# Reshaping a minibinder for an E. coli adhesin regulator

The target was an *Escherichia coli* protein from the adhesin biosynthesis transcription regulatory family. The site was a largely helical surface, with hydrophobic side chains bordered by charged residues and a loop.

Target sequence: MVYNEIKTLPWDYYDRAGSMSHEHFMFLISLSAINSKKVIHALEGYFVHGLSRKEICMQYDISQGYLSISLRKIKKVNHAISNLVHFYIKASCKDVDNLT

Starting minibinder, 86 residues: ESALEKFLKKYKSAPDREKAIAEFKKEHPEAYEVFMKQQKIAEEGGEELSEEEDEIFIKMIEENPLVFILMLPEKLQKMFLKLMAQ

Here is the predicted structure of the unmutated complex.
Amino acid sequence: MVYNEIKTLPWDYYDRAGSMSHEHFMFLISLSAINSKKVIHALEGYFVHGLSRKEICMQYDISQGYLSISLRKIKKVNHAISNLVHFYIKASCKDVDNLT
Amino acid sequence: ESALEKFLKKYKSAPDREKAIAEFKKEHPEAYEVFMKQQKIAEEGGEELSEEEDEIFIKMIEENPLVFILMLPEKLQKMFLKLMAQ
């Protein structure tokens, strides 16, 4: 995999509880079509603040099943963006010159 | 100034950007419609994307990354550039 040339790909790493900055999280939310403020706050609690799934379900009155679906949406978007970041880094000098 | 910043600055010329997006819409009309729907939901609310639509959106990012970046509103382009610099 081309990723071994970029040893630290923080985007791949940011799918764990408490692993994201707020700005990173908000970028992913903007790409996820999630528009419920309750769900967004719940996901922020997980990705940015490191709350457990139990704490989130209790605090925000969200089922474990719905939380799992919502977490998966963000993780999928983050994974796709991490591939994009890697692609851009690998091709940046060549592809940018071709497009200019 | 990064290479992506130079690319976005140069591609702000309306003809080149519009041409690239129009070609994508012609070749991948379903992905174009899903992208526009996703952005509308993110800005205005509404029903969430179906699982099938989510998958189409993800494939667009993976398979058409430069067009994806060009279609983002300027605010999101700036956020992406800032995050890539970290």

All structures and binding effects here were computed rather than measured, so they may be mistaken. Each round altered the running best, and its changes were kept only if computed binding went up. Changed residues always belong to the binder, and their contact partners to the target.

## Round 1: proline 65 to phenylalanine, lysine 82 to leucine

The binder's Pro65 rested on the target's Leu84, and Lys82 formed a salt bridge with Glu23. Computed binding held steady. Phe65 reached Tyr88 as well as Leu84, while Leu82 found no lasting partner, so a gain may have offset a loss.

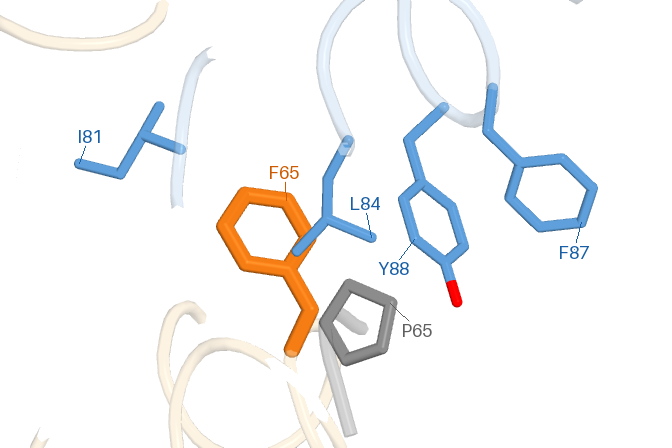
Proline 65 to phenylalanine near Leu84 and Tyr88, with the old side chain gray, the new one orange and target residues blue. In every panel, a dashed line is a polar contact in that particular model; only those that persist from model to model count as bonds in the text.

## Round 2: serine 2 to aspartate, glutamine 39 to proline, glutamate 48 to aspartate

Ser2 had no stable contact, Gln39 grazed Ser30 and Leu31, and Glu48 bonded with Tyr66 and Lys73. Computed binding went down. The shorter Asp48 lost both its hydrogen bond and its salt bridge, and proline may have disturbed the binder's third helix.

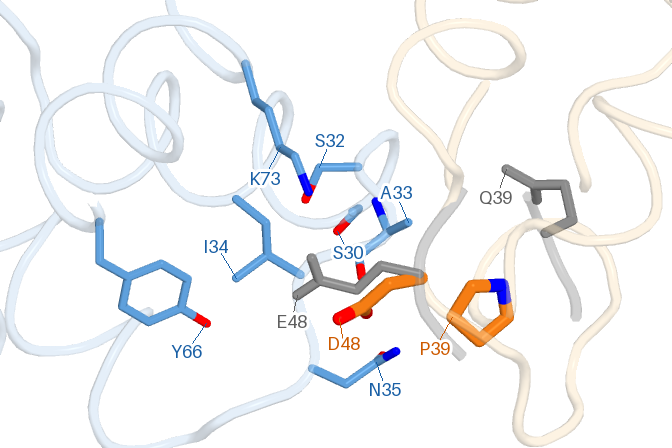
Glutamate 48 to aspartate and glutamine 39 to proline, with Ala33, Tyr66 and Lys73.

## Round 3: aspartate 54 to glutamate, phenylalanine 57 to tyrosine

Asp54 only brushed Lys73, while Phe57 lay against Leu31. This pair sent computed binding down. Glu54 gained a salt bridge to Lys73 and Tyr57 a hydrogen bond to Leu31's backbone. However, the binder shifted and its Gln38 lost its bonds to the target backbone, perhaps outweighing those gains.

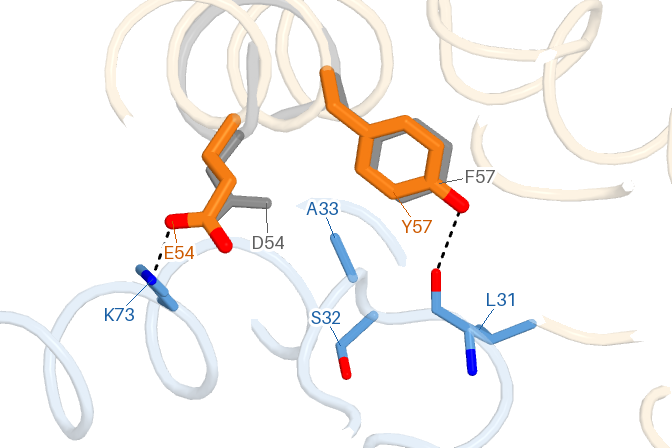
Phenylalanine 57 to tyrosine and aspartate 54 to glutamate near Leu31 and Lys73, with the old binder overlaid on the new pose.

## Round 4: glutamine 38 to arginine, phenylalanine 68 to tyrosine

Gln38 hydrogen-bonded to the backbone of Ser30 and Leu31, and Phe68 nestled among Leu31, Ile81 and Leu84. Computed binding went down sharply. Arg38 kept the Leu31 bond, but Tyr68 hardly met the target. Its hydroxyl probably suited that greasy patch poorly.

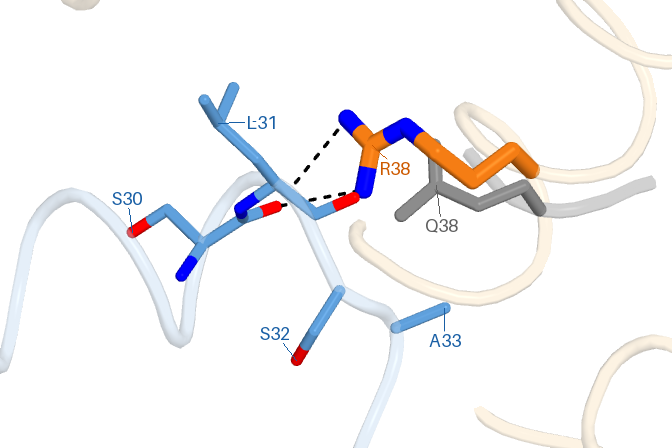
Glutamine 38 to arginine beside Ser30 and Leu31.

## Round 5: leucine 49 to aspartate, isoleucine 69 to valine

Leu49, in a loop, covered Ala33, and Ile69 met Leu84. With both replaced, computed binding went down. Val69 touched Leu84 and Tyr88, but Asp49 let go, as did the binder's Gln38. Trading a hydrophobic contact for a charge may have loosened that edge.

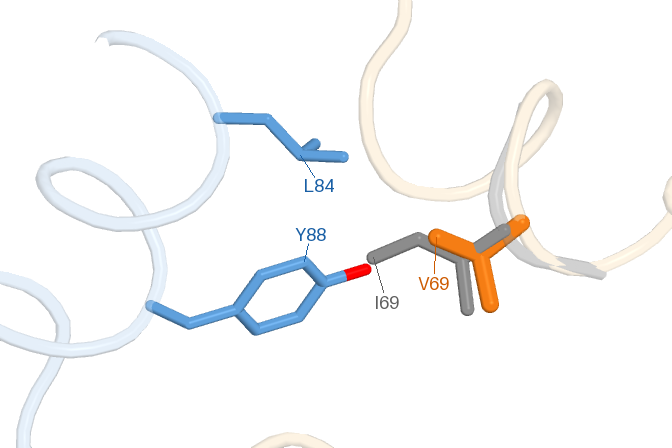
Isoleucine 69 to valine, with Leu84 and Tyr88.

## Round 6: glutamate 62 to arginine, leucine 72 to lysine, leucine 83 to methionine

Glu62 sat on Ala80, Leu72 skimmed Leu31, and Leu83 fitted against Trp11, Glu23, His24 and Phe27. Computed binding fell. Arg62 made only glancing contact, Lys72 brought a charged side chain against Leu31, and Met83 retained just His24 and Phe27. Any of these could have contributed.

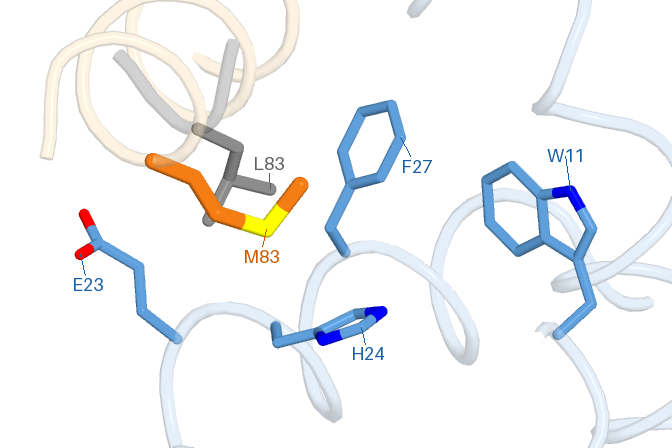
Leucine 83 to methionine among Trp11, Glu23, His24 and Phe27.

## Round 7: alanine 3 to leucine

Ala3, in the first helix, touched Val96. Enlarging it left computed binding about level. Leu3 met Tyr88 and Ala91 instead, apparently an even trade.

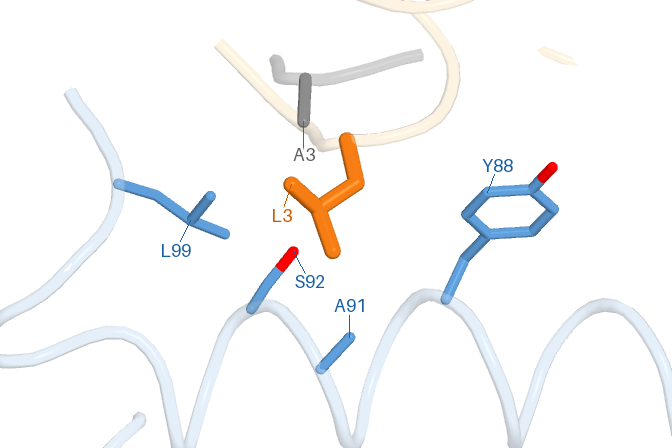
Alanine 3 to leucine near Tyr88 and Ala91, with the old binder overlaid on the new pose.

## Round 8: alanine 42 to glutamate, glutamate 62 to leucine

Ala42 scarcely reached Ser30, while Glu62 leaned on Ala80. Computed binding went up, and this design replaced the start as the running best. Glu42 settled against Ser30, and Leu62 spanned Ala80 and Asn83. Fuller contact at either spot could explain the gain.

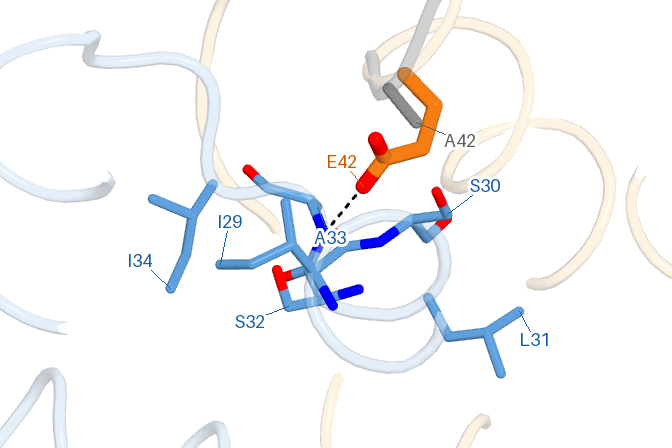
Alanine 42 to glutamate beside Ser30.

## Round 9: glutamine 38 to arginine

Gln38 still held the backbone of Ser30 and Leu31. With this change alone, computed binding went up, so it was kept. Arg38 preserved those hydrogen bonds, while the binder's Asp54 and Glu55 gained salt bridges to Lys73 and Lys76, suggesting an indirect benefit. That made Tyr68 the likelier cause of round 4's drop.

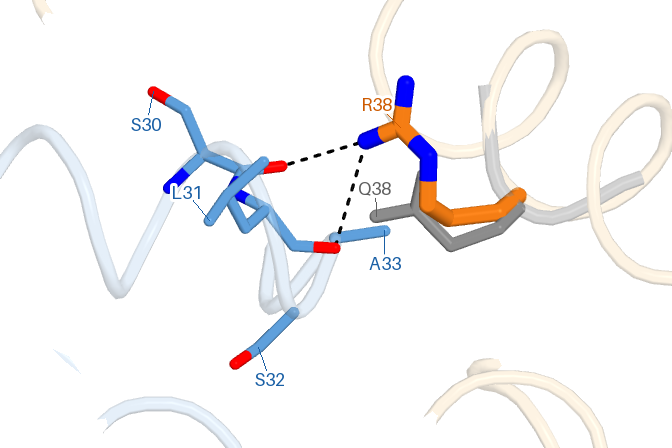
Glutamine 38 to arginine, with Ser30, Leu31 and Ala33.

## Round 10: leucine 4 to alanine, aspartate 54 to glutamate, isoleucine 69 to phenylalanine

Leu4 touched Tyr88, Asp54 paired with Lys73, and Ile69 now contacted Leu84 and Tyr88. Computed binding rose, and all three changes were carried forward. Ala4's backbone hydrogen-bonded to Tyr88, Glu54 lay along Lys73 while keeping the bridge, and Phe69 rested on Leu84. The fit may have become snugger, though no single change could be credited.

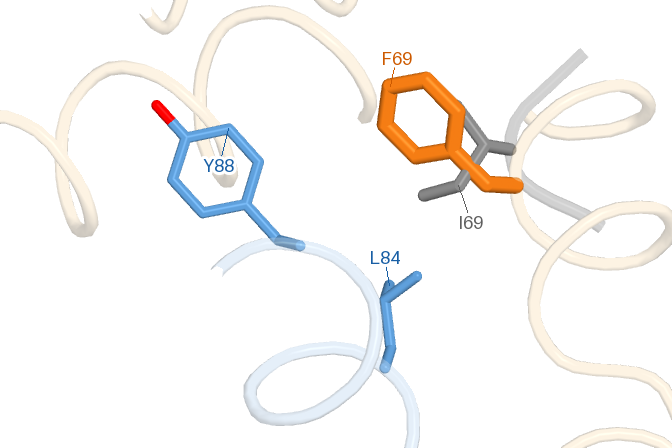
Isoleucine 69 to phenylalanine near Leu84 and Tyr88.

## Round 11: glutamate 42 to lysine, phenylalanine 80 to tryptophan

Glu42 touched Ser30, and Phe80 sat among Phe27, Leu84, Val85 and Tyr88. Computed binding went down steeply, even though Lys42 added hydrogen bonds to the target backbone. Trp80 exchanged Val85 for Ile81, and the binder's fourth helix lost contacts. The bulkier ring may have wedged the surfaces apart, but it was not tested alone.

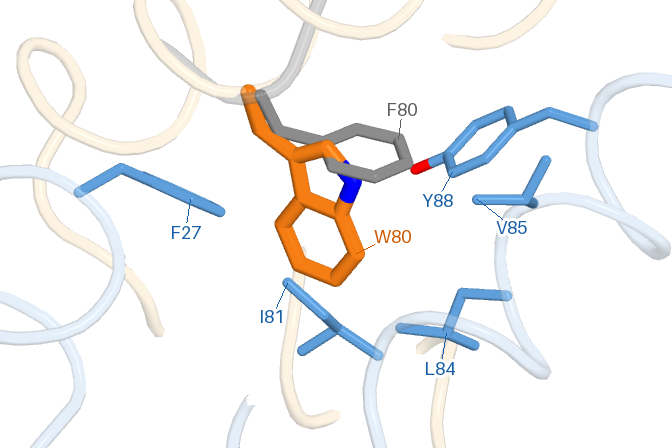
Phenylalanine 80 to tryptophan among Phe27, Leu84, Val85 and Tyr88.

## Round 12: arginine 38 to glutamine

Arg38 was bonded to the backbone of Ser30 and Leu31. Reverting it hardly moved computed binding, so arginine stayed. Glutamine made the same bonds, suggesting that they now mattered more than charge.

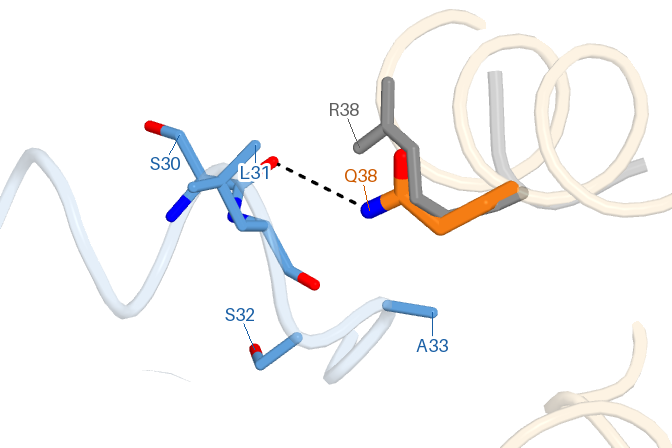
Arginine 38 to glutamine beside Ser30 and Leu31.

## Round 13: glutamate 54 to arginine

Glu54 formed a salt bridge with Lys73. Reversing its charge left computed binding much the same. Arg54 put a positive charge near that lysine but hydrogen-bonded to Ser32's backbone, possibly compensating.

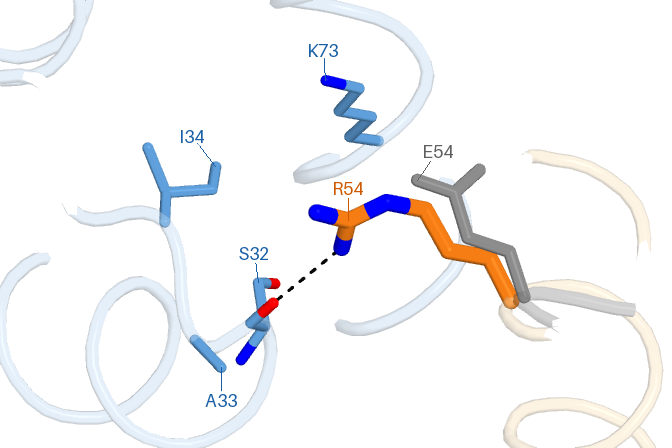
Glutamate 54 to arginine, with Ser32 and Lys73.

## Round 14: isoleucine 58 to valine, leucine 62 to serine

Ile58 lay across Lys76, Val77 and Ala80, while Leu62 touched Ala80 and bonded through its backbone to Asn83. Computed binding was essentially unchanged. Val58 kept only Lys76, and Ser62 made faint contact, so this patch seemed forgiving.

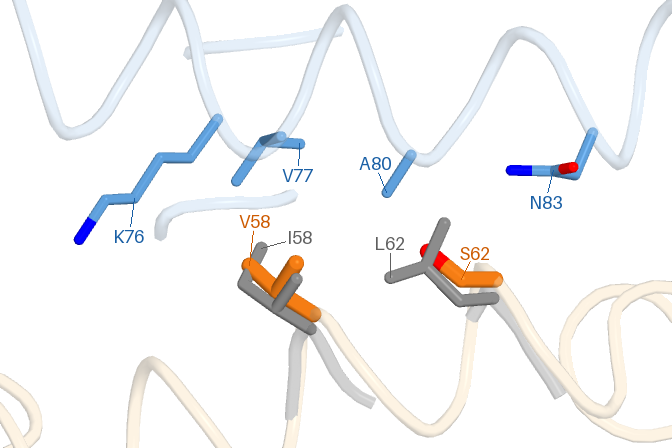
Isoleucine 58 to valine and leucine 62 to serine, with Lys76, Ala80 and Asn83.

## Round 15: leucine 83 to threonine

Leu83, in the sixth helix, pressed against Glu23, His24 and Phe27. This single change drove computed binding far down. Thr83 reached only His24, probably being too short and polar to cover the patch.

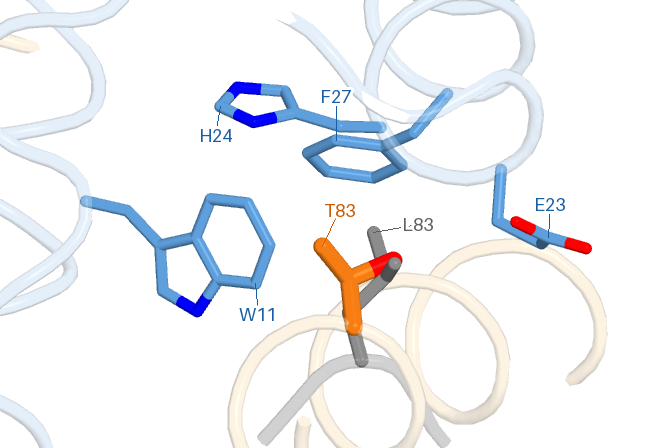
Leucine 83 to threonine near Glu23, His24 and Phe27.

## Round 16: glutamate 55 to glutamine, isoleucine 58 to valine

Glu55 no longer had a steady partner, and Ile58 still spanned Lys76, Val77 and Ala80. Computed binding stayed level. Gln55 grazed Lys76 and Val58 again touched only that lysine, further suggesting that isoleucine's extra reach was dispensable.

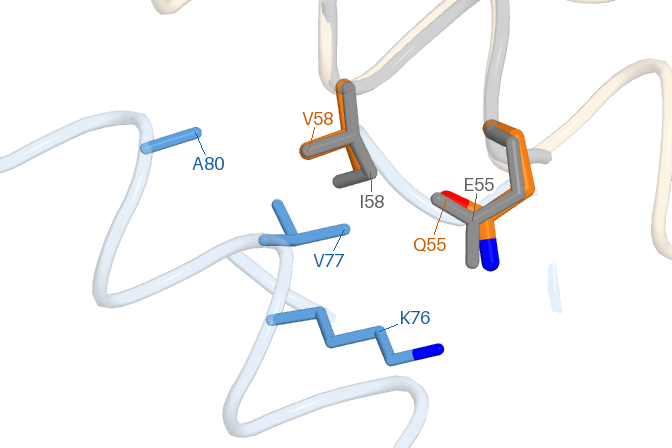
Isoleucine 58 to valine and glutamate 55 to glutamine, with Lys76, Val77 and Ala80.

## The final design

The overall best came from round 10, carrying Ala4, Arg38, Glu42, Glu54, Leu62 and Phe69. Its computed binding was far above the start's, and its interface was predicted with confidence.

Final sequence: ESAAEKFLKKYKSAPDREKAIAEFKKEHPEAYEVFMKRQKIEEEGGEELSEEEEEIFIKMILENPLVFFLMLPEKLQKMFLKLMAQ

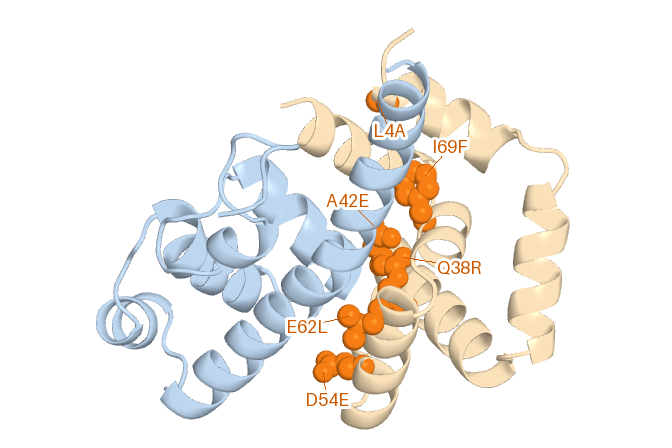
The final complex, with the target pale blue, the binder pale orange and side chains that differ from the start as orange spheres.

## What this target wants

The predictions favored hydrophobic side chains of closely matched size over the target's Phe27, Leu31, Ile81 and Leu84. The clearest case was the binder's Leu83, with its Phe68 and Phe80 supported by paired changes. Near the target's loop, they favored arginine or glutamine at binder position 38 to bond with the backbone, and probably the binder's long acidic Glu48 and nonpolar Leu49. Binder positions 3, 54, 55, 58 and 62 tolerated some variation.

The predictions argued against a small polar residue at binder position 83 and, less certainly, a hydroxyl at 68, a larger ring at 80 or proline at 39. Extra hydrogen bonds did not raise computed binding in rounds 3 and 11, where established contacts gave way.